# Editing a minibinder against a Paenibacillus XRE-family regulator

The target was a transcriptional regulator with an XRE-family HTH domain, from Paenibacillus.

Target sequence: MPLTVESLYKVRSMRGLSLYDIARLAGVSESYISKIEKGQRPLTAKLARKIIEKLELTPDRLEQLVRAYDEFNYGGLRYKRK

Starting binder: SELRELIEELIRKARRIRRLLEQQGEGGELSEAEKRMFEEVLEILEQLKNGEISEEEAIERFEELEREAARVFPGDDAFIFMYMLRAFAAALAQ

Predicted complex (target, then binder):
């Protein structure tokens, strides 16, 4: 599984990492990472590879974290009393 | 009931997460301590489903397991397990 804008958000959420943490690891500003997550700037292949390296993400680990995130956030665990 | 259906969904999610963690490992098997953590989650949910404990008591027991998870699960597995427990507690609190 490749690192995308969507999977970056999911992975950092599962690991409890802030925009600051990702920006520091990637060598860019928090504003730049925020714009990437909002879809206002592209996640370049070069930046994606750097983030993967710094977070020690194998394709299997990335897929695992994304699937876990989806199980709890898009898989319908949104119980409401009403 | 709506609560019973929610609990059954939580049970299914716990089993899916267990399988997810098993797929990562070489050999595809959790340690005995990791297995016991998942068995405890399922037992709590079954007791809640059967009316043997309250929602509040289930949430408290999940909080205890969350504190233990970092000691039992390695790396990302701990994060995934703890996230699951927090999600379950949040769902029951609503």
């Amino acid at each position: 599984m490749p690192l995308t804008v969507e999977s970056l958000y999911k992975v950092r959420s599962m690991r409890g990492l802030s925009l600051y943490d990702i920006a520091r690891l990637a060598g860019v500003s928090e504003s730049y990472i925020s714009k990437i997550e909002k879809g206002q700037r592209p996640l370049t292949a070069k930046l994606a590879r750097k983030i993967i390296e710094k977070l020690e993400l194998t394709p299997d680990r990335l897929e695992q974290l994304v699937r876990a995130y989806d199980e709890f956030n898009y898989g319908g665990l949104r119980y409401k009393r009403k | 009931s709506e609560l019973r259906e929610l609990i059954e969904e939580l049970i299914r999610k716990a089993r899916r997460i267990r399988r997810l963690l098993e797929q990562q490992g070489e050999g595809g098997e959790l340690s005995e301590a990791e297995k016991r953590m998942f068995e405890e989650v399922l037992e709590i949910l079954e007791q809640l489903k059967n009316g043997e404990i309250s929602e509040e008591e289930a949430i408290e027991r999940f909080e205890e397991l969350e504190r233990e998870a970092a000691r039992v699960f390695p790396g990302d597995d701990a994060f995934i397990f703890m996230y699951m427990l927090r999600a379950f507690a949040a769902a029951l609190a609503q």

All structures and binding changes described here were computed, and none was checked by measurement.

## 1. L20N + D76I

Binder Leu20, in helix 1, lay against the target's Gln64, Arg67 and Ala68. Binder Asp76, in helix 4, formed salt bridges with target Arg15 and Arg61. Predicted binding was far weaker, and no reliable complex emerged. Lost nonpolar contact, lost charge pairing or both could be responsible.

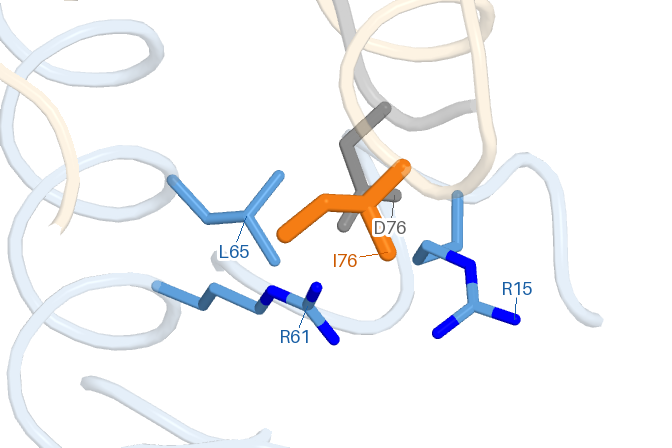
D76I beside target Arg15, Arg61 and Leu65, with the old side chain gray, the new one orange and target residues blue. Dashes in these pictures mark polar contacts in a single prediction; the text counts only contacts that most of the models share.

## 2. K13H

Lys13, in binder helix 1, touched target Leu77 and held target Glu71 by a salt bridge and a backbone hydrogen bond. The design scored below the parent sequence and could not be placed reliably. Shorter and mostly neutral, histidine may have offered neither lysine's charge pairing nor good aliphatic contact.

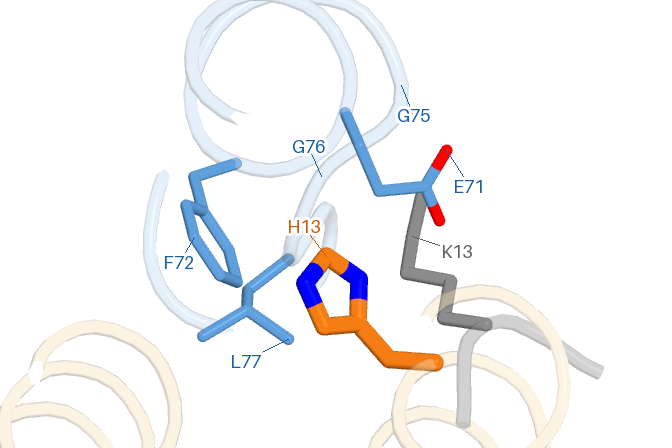
K13H with target Glu71, Phe72 and Leu77.

## 3. Y83R

Tyr83, in binder helix 4, rested against target Met14 and Phe72 and hydrogen-bonded to Asn73. The edit was computed to be unfavorable, leaving the binding geometry uncertain. A long, positive side chain may have suited this largely nonpolar patch poorly.

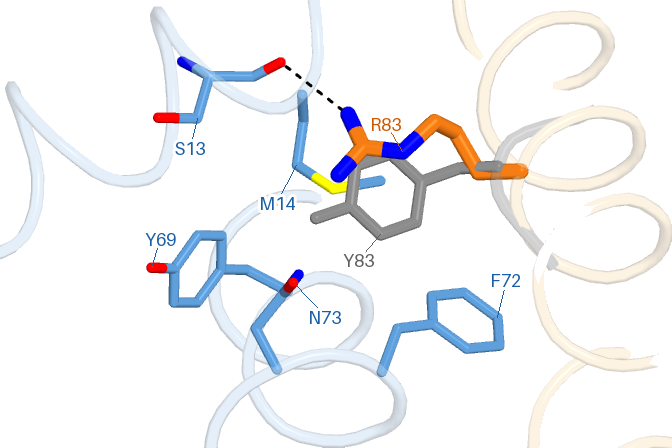
Y83R with target Met14, Phe72 and Asn73.

## 4. R16K + Y83M + M84I + A93Q

Binder Arg16 formed a salt bridge with target Glu71, binder Tyr83 and Met84 both met target Phe72, and binder Ala93 had no stable contact. The result was a large predicted loss, without a dependable structure. Reshaping two neighbors of Phe72 may have hurt, but no edit was isolated.

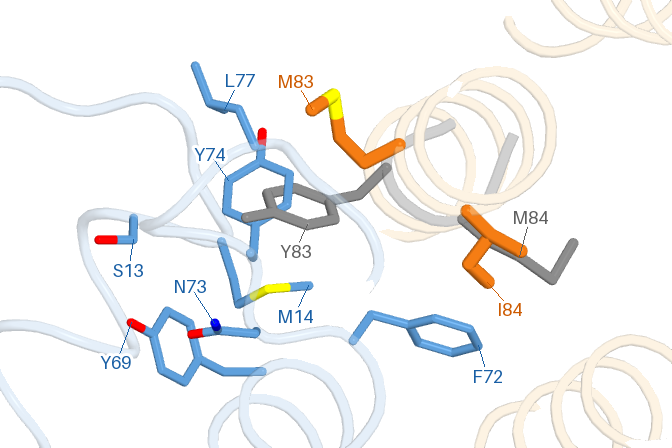
Y83M + M84I with target Met14, Phe72 and Asn73.

## 5. L21I + Q24K

In binder helix 1, Leu21 grazed target Gln64, while Gln24 lay against it. This design was a better predicted binder and became the parent sequence. Both contacts persisted, and binder Lys13 gained one with target Gly76. Lys24 also sat near the like-charged target Arg61, so the contacts gave no clear explanation.

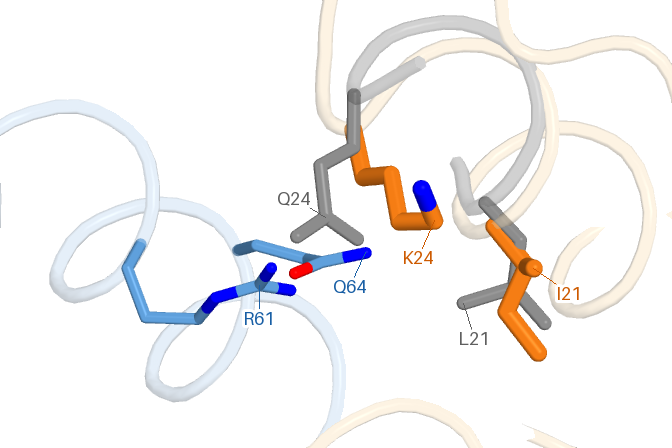
L21I + Q24K with target Arg61 and Gln64.

## 6. L10M

Leu10, in binder helix 1, touched target Leu77. Methionine brought a predicted gain and was carried forward. It kept that contact, perhaps fitting better through its flexibility. Elsewhere, binder Asp77 gained a hydrogen bond to target Gln64, while contacts from binder Leu6 to target Tyr79 and binder Lys13 to target Gly76 disappeared.

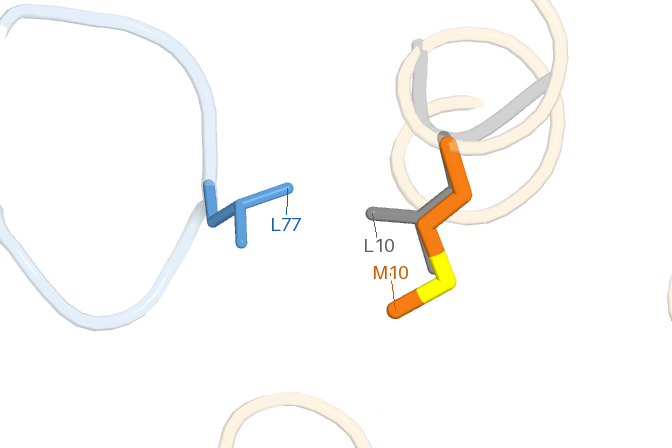
L10M with target Leu77.

## 7. K13L + Y83E

Binder Lys13 paired with target Glu71 and touched Phe72 and Leu77, while binder Tyr83 met target Met14, Phe72 and Asn73. The design scored far below the parent sequence and yielded no trustworthy complex. Removing polar bonds from both helices at once may have been too much in this background.

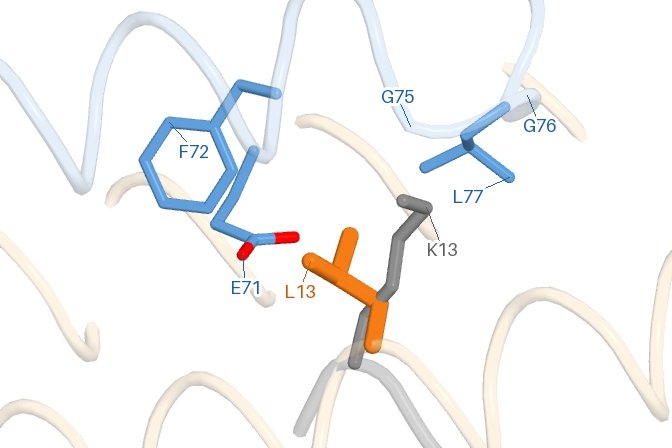
K13L with target Glu71, Phe72 and Leu77.

## 8. E29P + A87L

Glu29, in a binder loop, had no lasting target contact, and Ala87, in helix 4, touched target Phe72. Predicted binding was weaker. Binder Leu87 reached both Phe72 and Leu77 of the target, but binder Lys13 lost its close fit against target Glu71 and Phe72. Leucine may have crowded the lysine, or proline may have strained the loop.

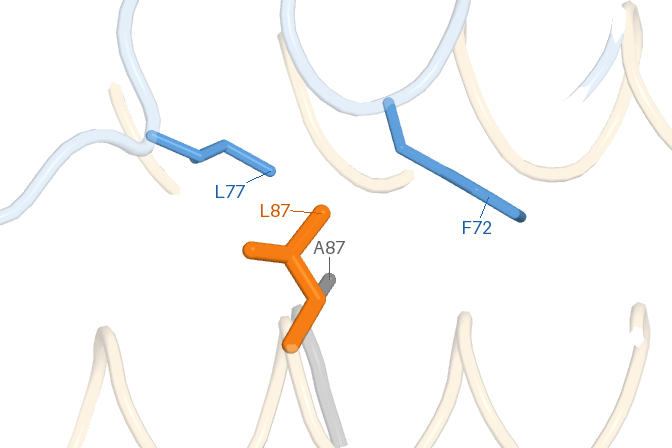
A87L with target Phe72 and Leu77.

## 9. L3Y + K13I + R16V + Y83F

Binder Leu3 made no consistent contact, Lys13 and Arg16 both paired with target Glu71, and binder Tyr83 hydrogen-bonded to target Asn73. The combination was computed to be strongly unfavorable, with no reliable placement. Leaving Glu71 without either positive partner was a plausible cause, though the other edits could have contributed.

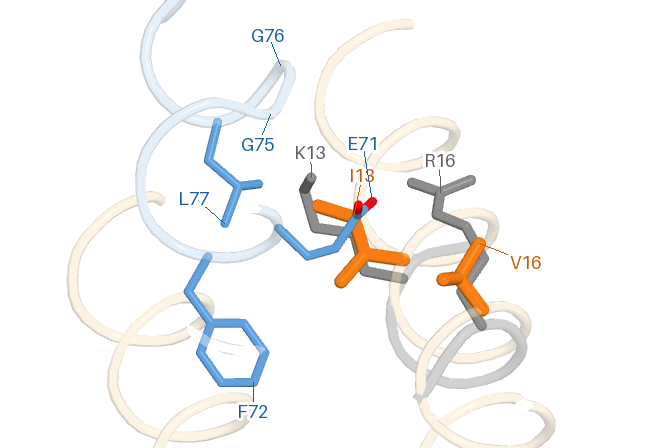
K13I + R16V with target Glu71, Phe72 and Leu77.

## 10. E2W

Glu2, at the start of binder helix 1, only brushed target Arg78. Predicted binding was essentially unchanged, so the parent sequence stayed. Tryptophan lay against target Lys80 and Arg81, but contact with this probably mobile tail seemed to add little.

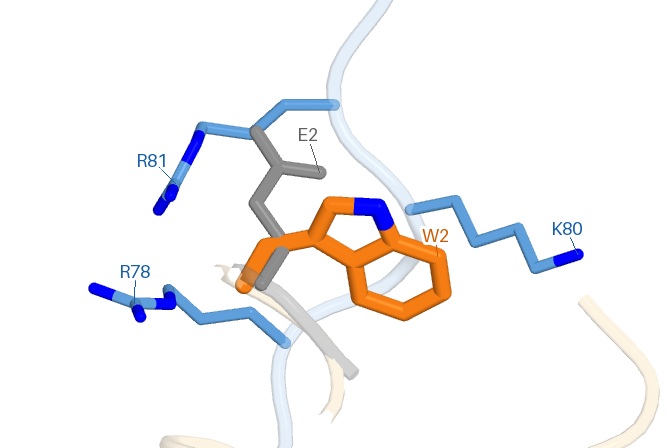
E2W with target Arg78, Lys80 and Arg81.

## 11. R16Q + L20Q + M84F + F88I

Binder Arg16 paired with target Glu71, and binder Leu20 covered target Gln64, Arg67 and Ala68. Binder Met84 and Phe88 both touched target Phe72. This was a much poorer predicted binder, and its position on the target was unresolved. With a salt bridge removed and three nonpolar contacts altered, no single cause could be assigned.

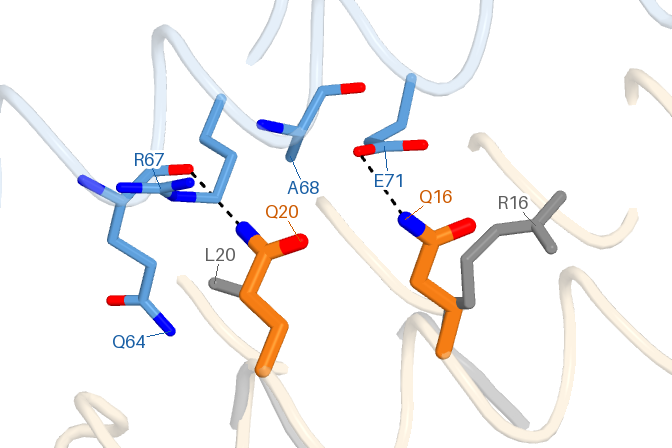
R16Q + L20Q with target Gln64, Arg67, Ala68 and Glu71.

## 12. M84F

Met84, in binder helix 4, sat against target Phe72. This single edit produced a large predicted loss. Phenylalanine still touched Phe72, while binder Glu9 lost contact with target Gly76 and binder Gln94 gained a backbone hydrogen bond to target Arg81. A rigid ring may have fitted less well than flexible methionine, although the contacts hardly explained so large a drop.

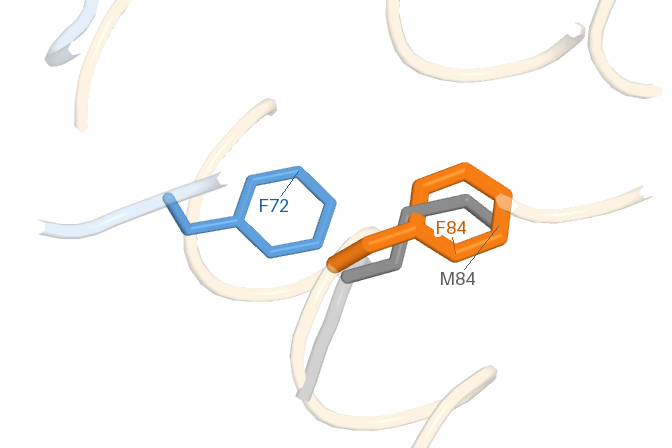
M84F with target Phe72.

## 13. E9R + K13L + F79I + A87L

In helix 1, binder Glu9 touched target Gly76, and binder Lys13 paired with target Glu71. In helix 4, binder Phe79 met target Arg15, and binder Ala87 met target Phe72. The design scored above the parent sequence and replaced it.

Binder Arg9 and Arg16 now hydrogen-bonded to the target backbone at Gly76 and Gly75, respectively. Binder Leu13 touched target Glu71 and Leu77, Ile79 kept the Arg15 contact, and Leu87 spanned target Phe72 and Leu77. K13L and A87L had each appeared in a poorer design, so their effects may have depended on context. Perhaps the two leucines formed a nonpolar cluster while Arg16 still satisfied Glu71, but no edit could be credited alone.

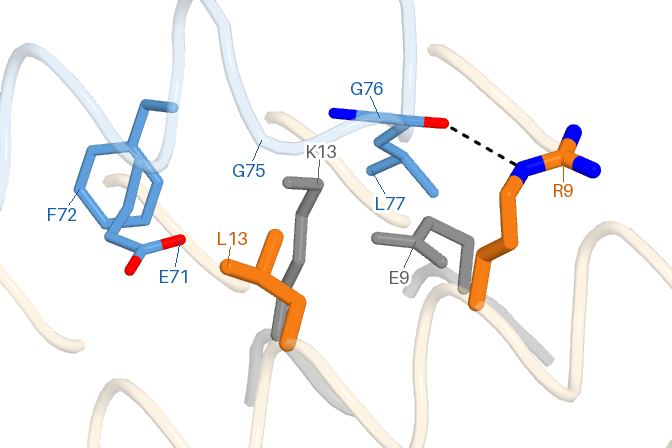
E9R + K13L with target Glu71, Gly75, Gly76 and Leu77.

## 14. R9F

Binder Arg9 hydrogen-bonded to the backbone of target Gly76. With phenylalanine, predicted binding was weaker. The ring lay along target Gly75, Gly76 and Leu77, but that bond vanished, as did the one from binder Arg16 to Gly75. The exposed loop backbone probably preferred a hydrogen-bond donor to a nonpolar surface.

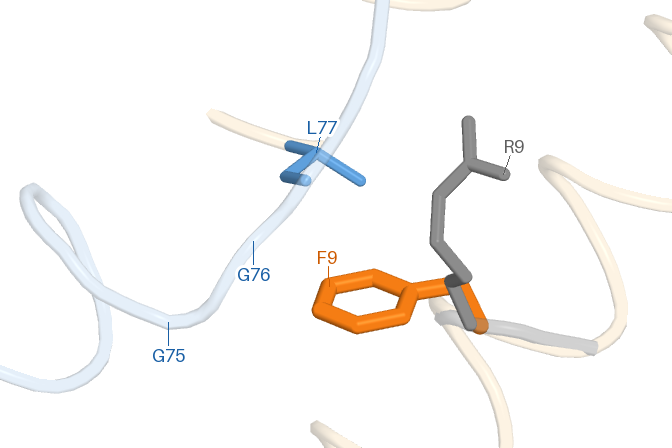
R9F with target Gly75, Gly76 and Leu77.

## 15. Q23E + I44T

Binder Gln23 hydrogen-bonded to target Arg67, while Ile44, in helix 2, had no regular target contact. The design scored about level with the parent sequence and was not kept. Binder Glu23 formed a salt bridge with Arg67, but binder Arg16 lost its bond to target Gly75. These changes may have offset each other.

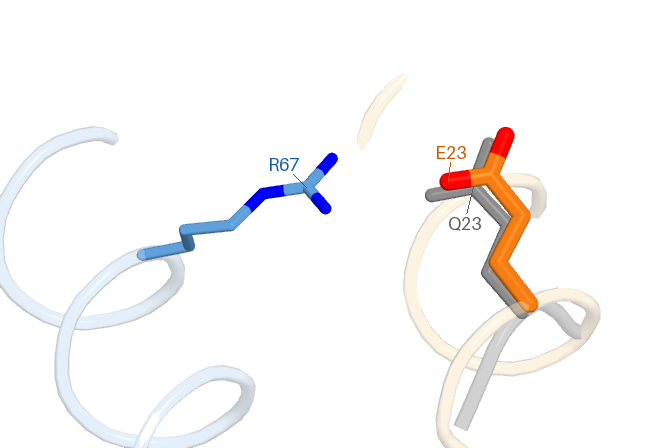
Q23E with target Arg67.

## 16. Y83E

Binder Tyr83 now touched target Met14 and Phe72 without bonding to Asn73. The edit was computed to be roughly neutral and was not adopted. Glutamate retained only the Phe72 contact. The ring thus seemed dispensable here, unlike what design 7 might have suggested, perhaps because binder Leu87 now helped cover Phe72.

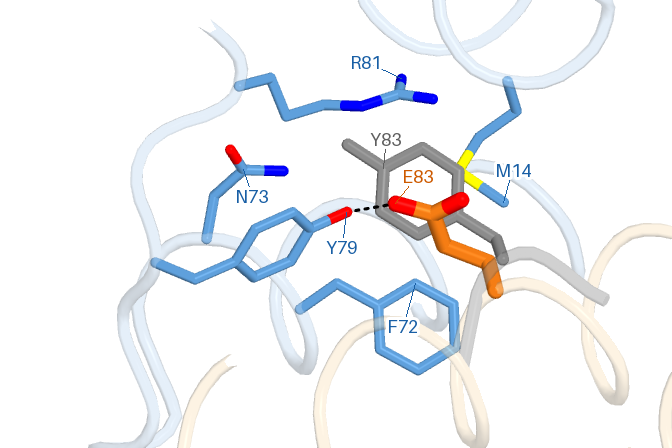
Y83E with target Met14, Phe72 and Asn73.

## 17. E39D + Q47R

Glu39 and Gln47, in binder helix 2, made no persistent contact with the target. There was no appreciable predicted gain or loss, and the parent sequence stood. Neither replacement engaged the target, consistent with this helix lying outside the interface.

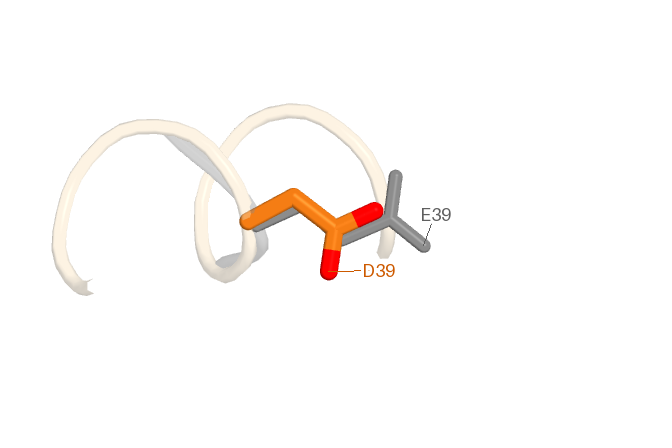
E39D, with no target residue near enough to be drawn.

## 18. L6V + L20M + I21L + E26D

Binder Leu6 and Ile21 lightly touched target Leu77 and Gln64, respectively. Binder Leu20 covered target Gln64, Arg67 and Ala68, and loop residue Glu26 had no stable contact. The design was a poorer predicted binder. Met20 kept the same partners, but binder Ile17 lost contact with target Glu71. Helix 1 may have shifted, though the responsible edit remained unclear.

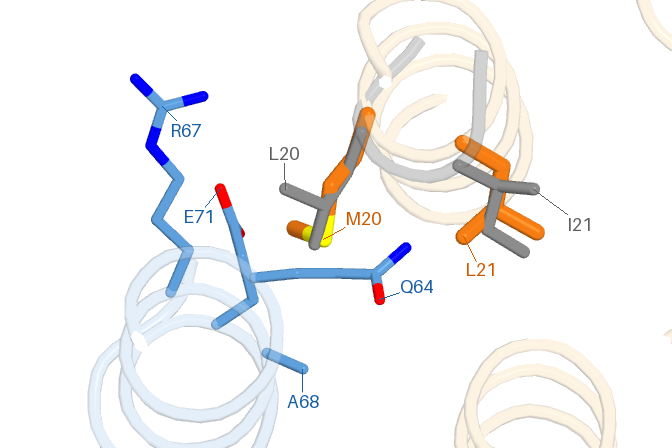
L20M + I21L with target Gln64, Arg67, Ala68 and Glu71.

## What the predictions favor

Design 13 was the best overall, carrying E9R + L10M + K13L + L21I + Q24K + F79I + A87L. It scored far above the starting binder, with a confidently modelled interface.

Final binder: SELRELIERMIRLARRIRRLIEQKGEGGELSEAEKRMFEEVLEILEQLKNGEISEEEAIERFEELEREAARVFPGDDAIIFMYMLRLFAAALAQ

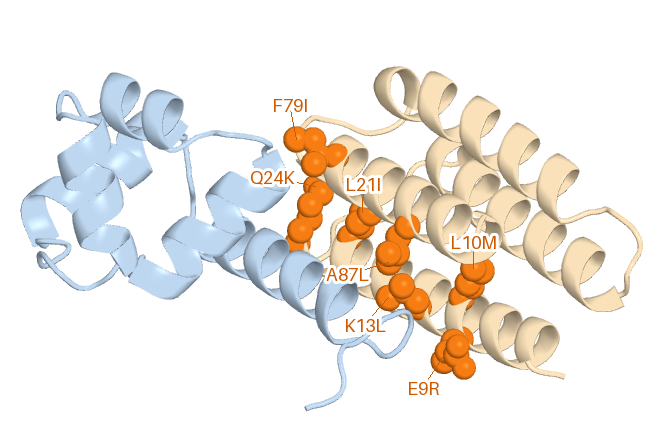
The final complex, with the target pale blue, the binder pale orange and side chains that differ from the start as orange spheres.

The predictions favored a nonpolar surface on binder helices 1 and 4 around target Phe72 and Leu77, supplied by Met10, Leu13, Ile17, Ile80, Tyr83, Met84, Leu87 and Phe88. Single edits supported methionine over leucine at 10 and over phenylalanine at 84. Binder Leu20 extended this surface to target Ala68.

Around it, the favored design placed polar partners: binder Arg9 for the target's glycine loop, Arg16 for target Glu71, Gln23 for target Arg67, and Asp76 and Asp77 for target Arg61, with Asp76 also reaching Arg15. Changes at binder positions 16, 20 and 76 always accompanied predicted losses, though none was tested alone.

The predictions argued against phenylalanine at binder positions 9 and 84 and, in the starting background, histidine at 13 or arginine at 83. Changes at position 2 or in helix 2 offered little, and leucines at 13 and 87 were favored only when introduced together, alongside Arg9 and Ile79.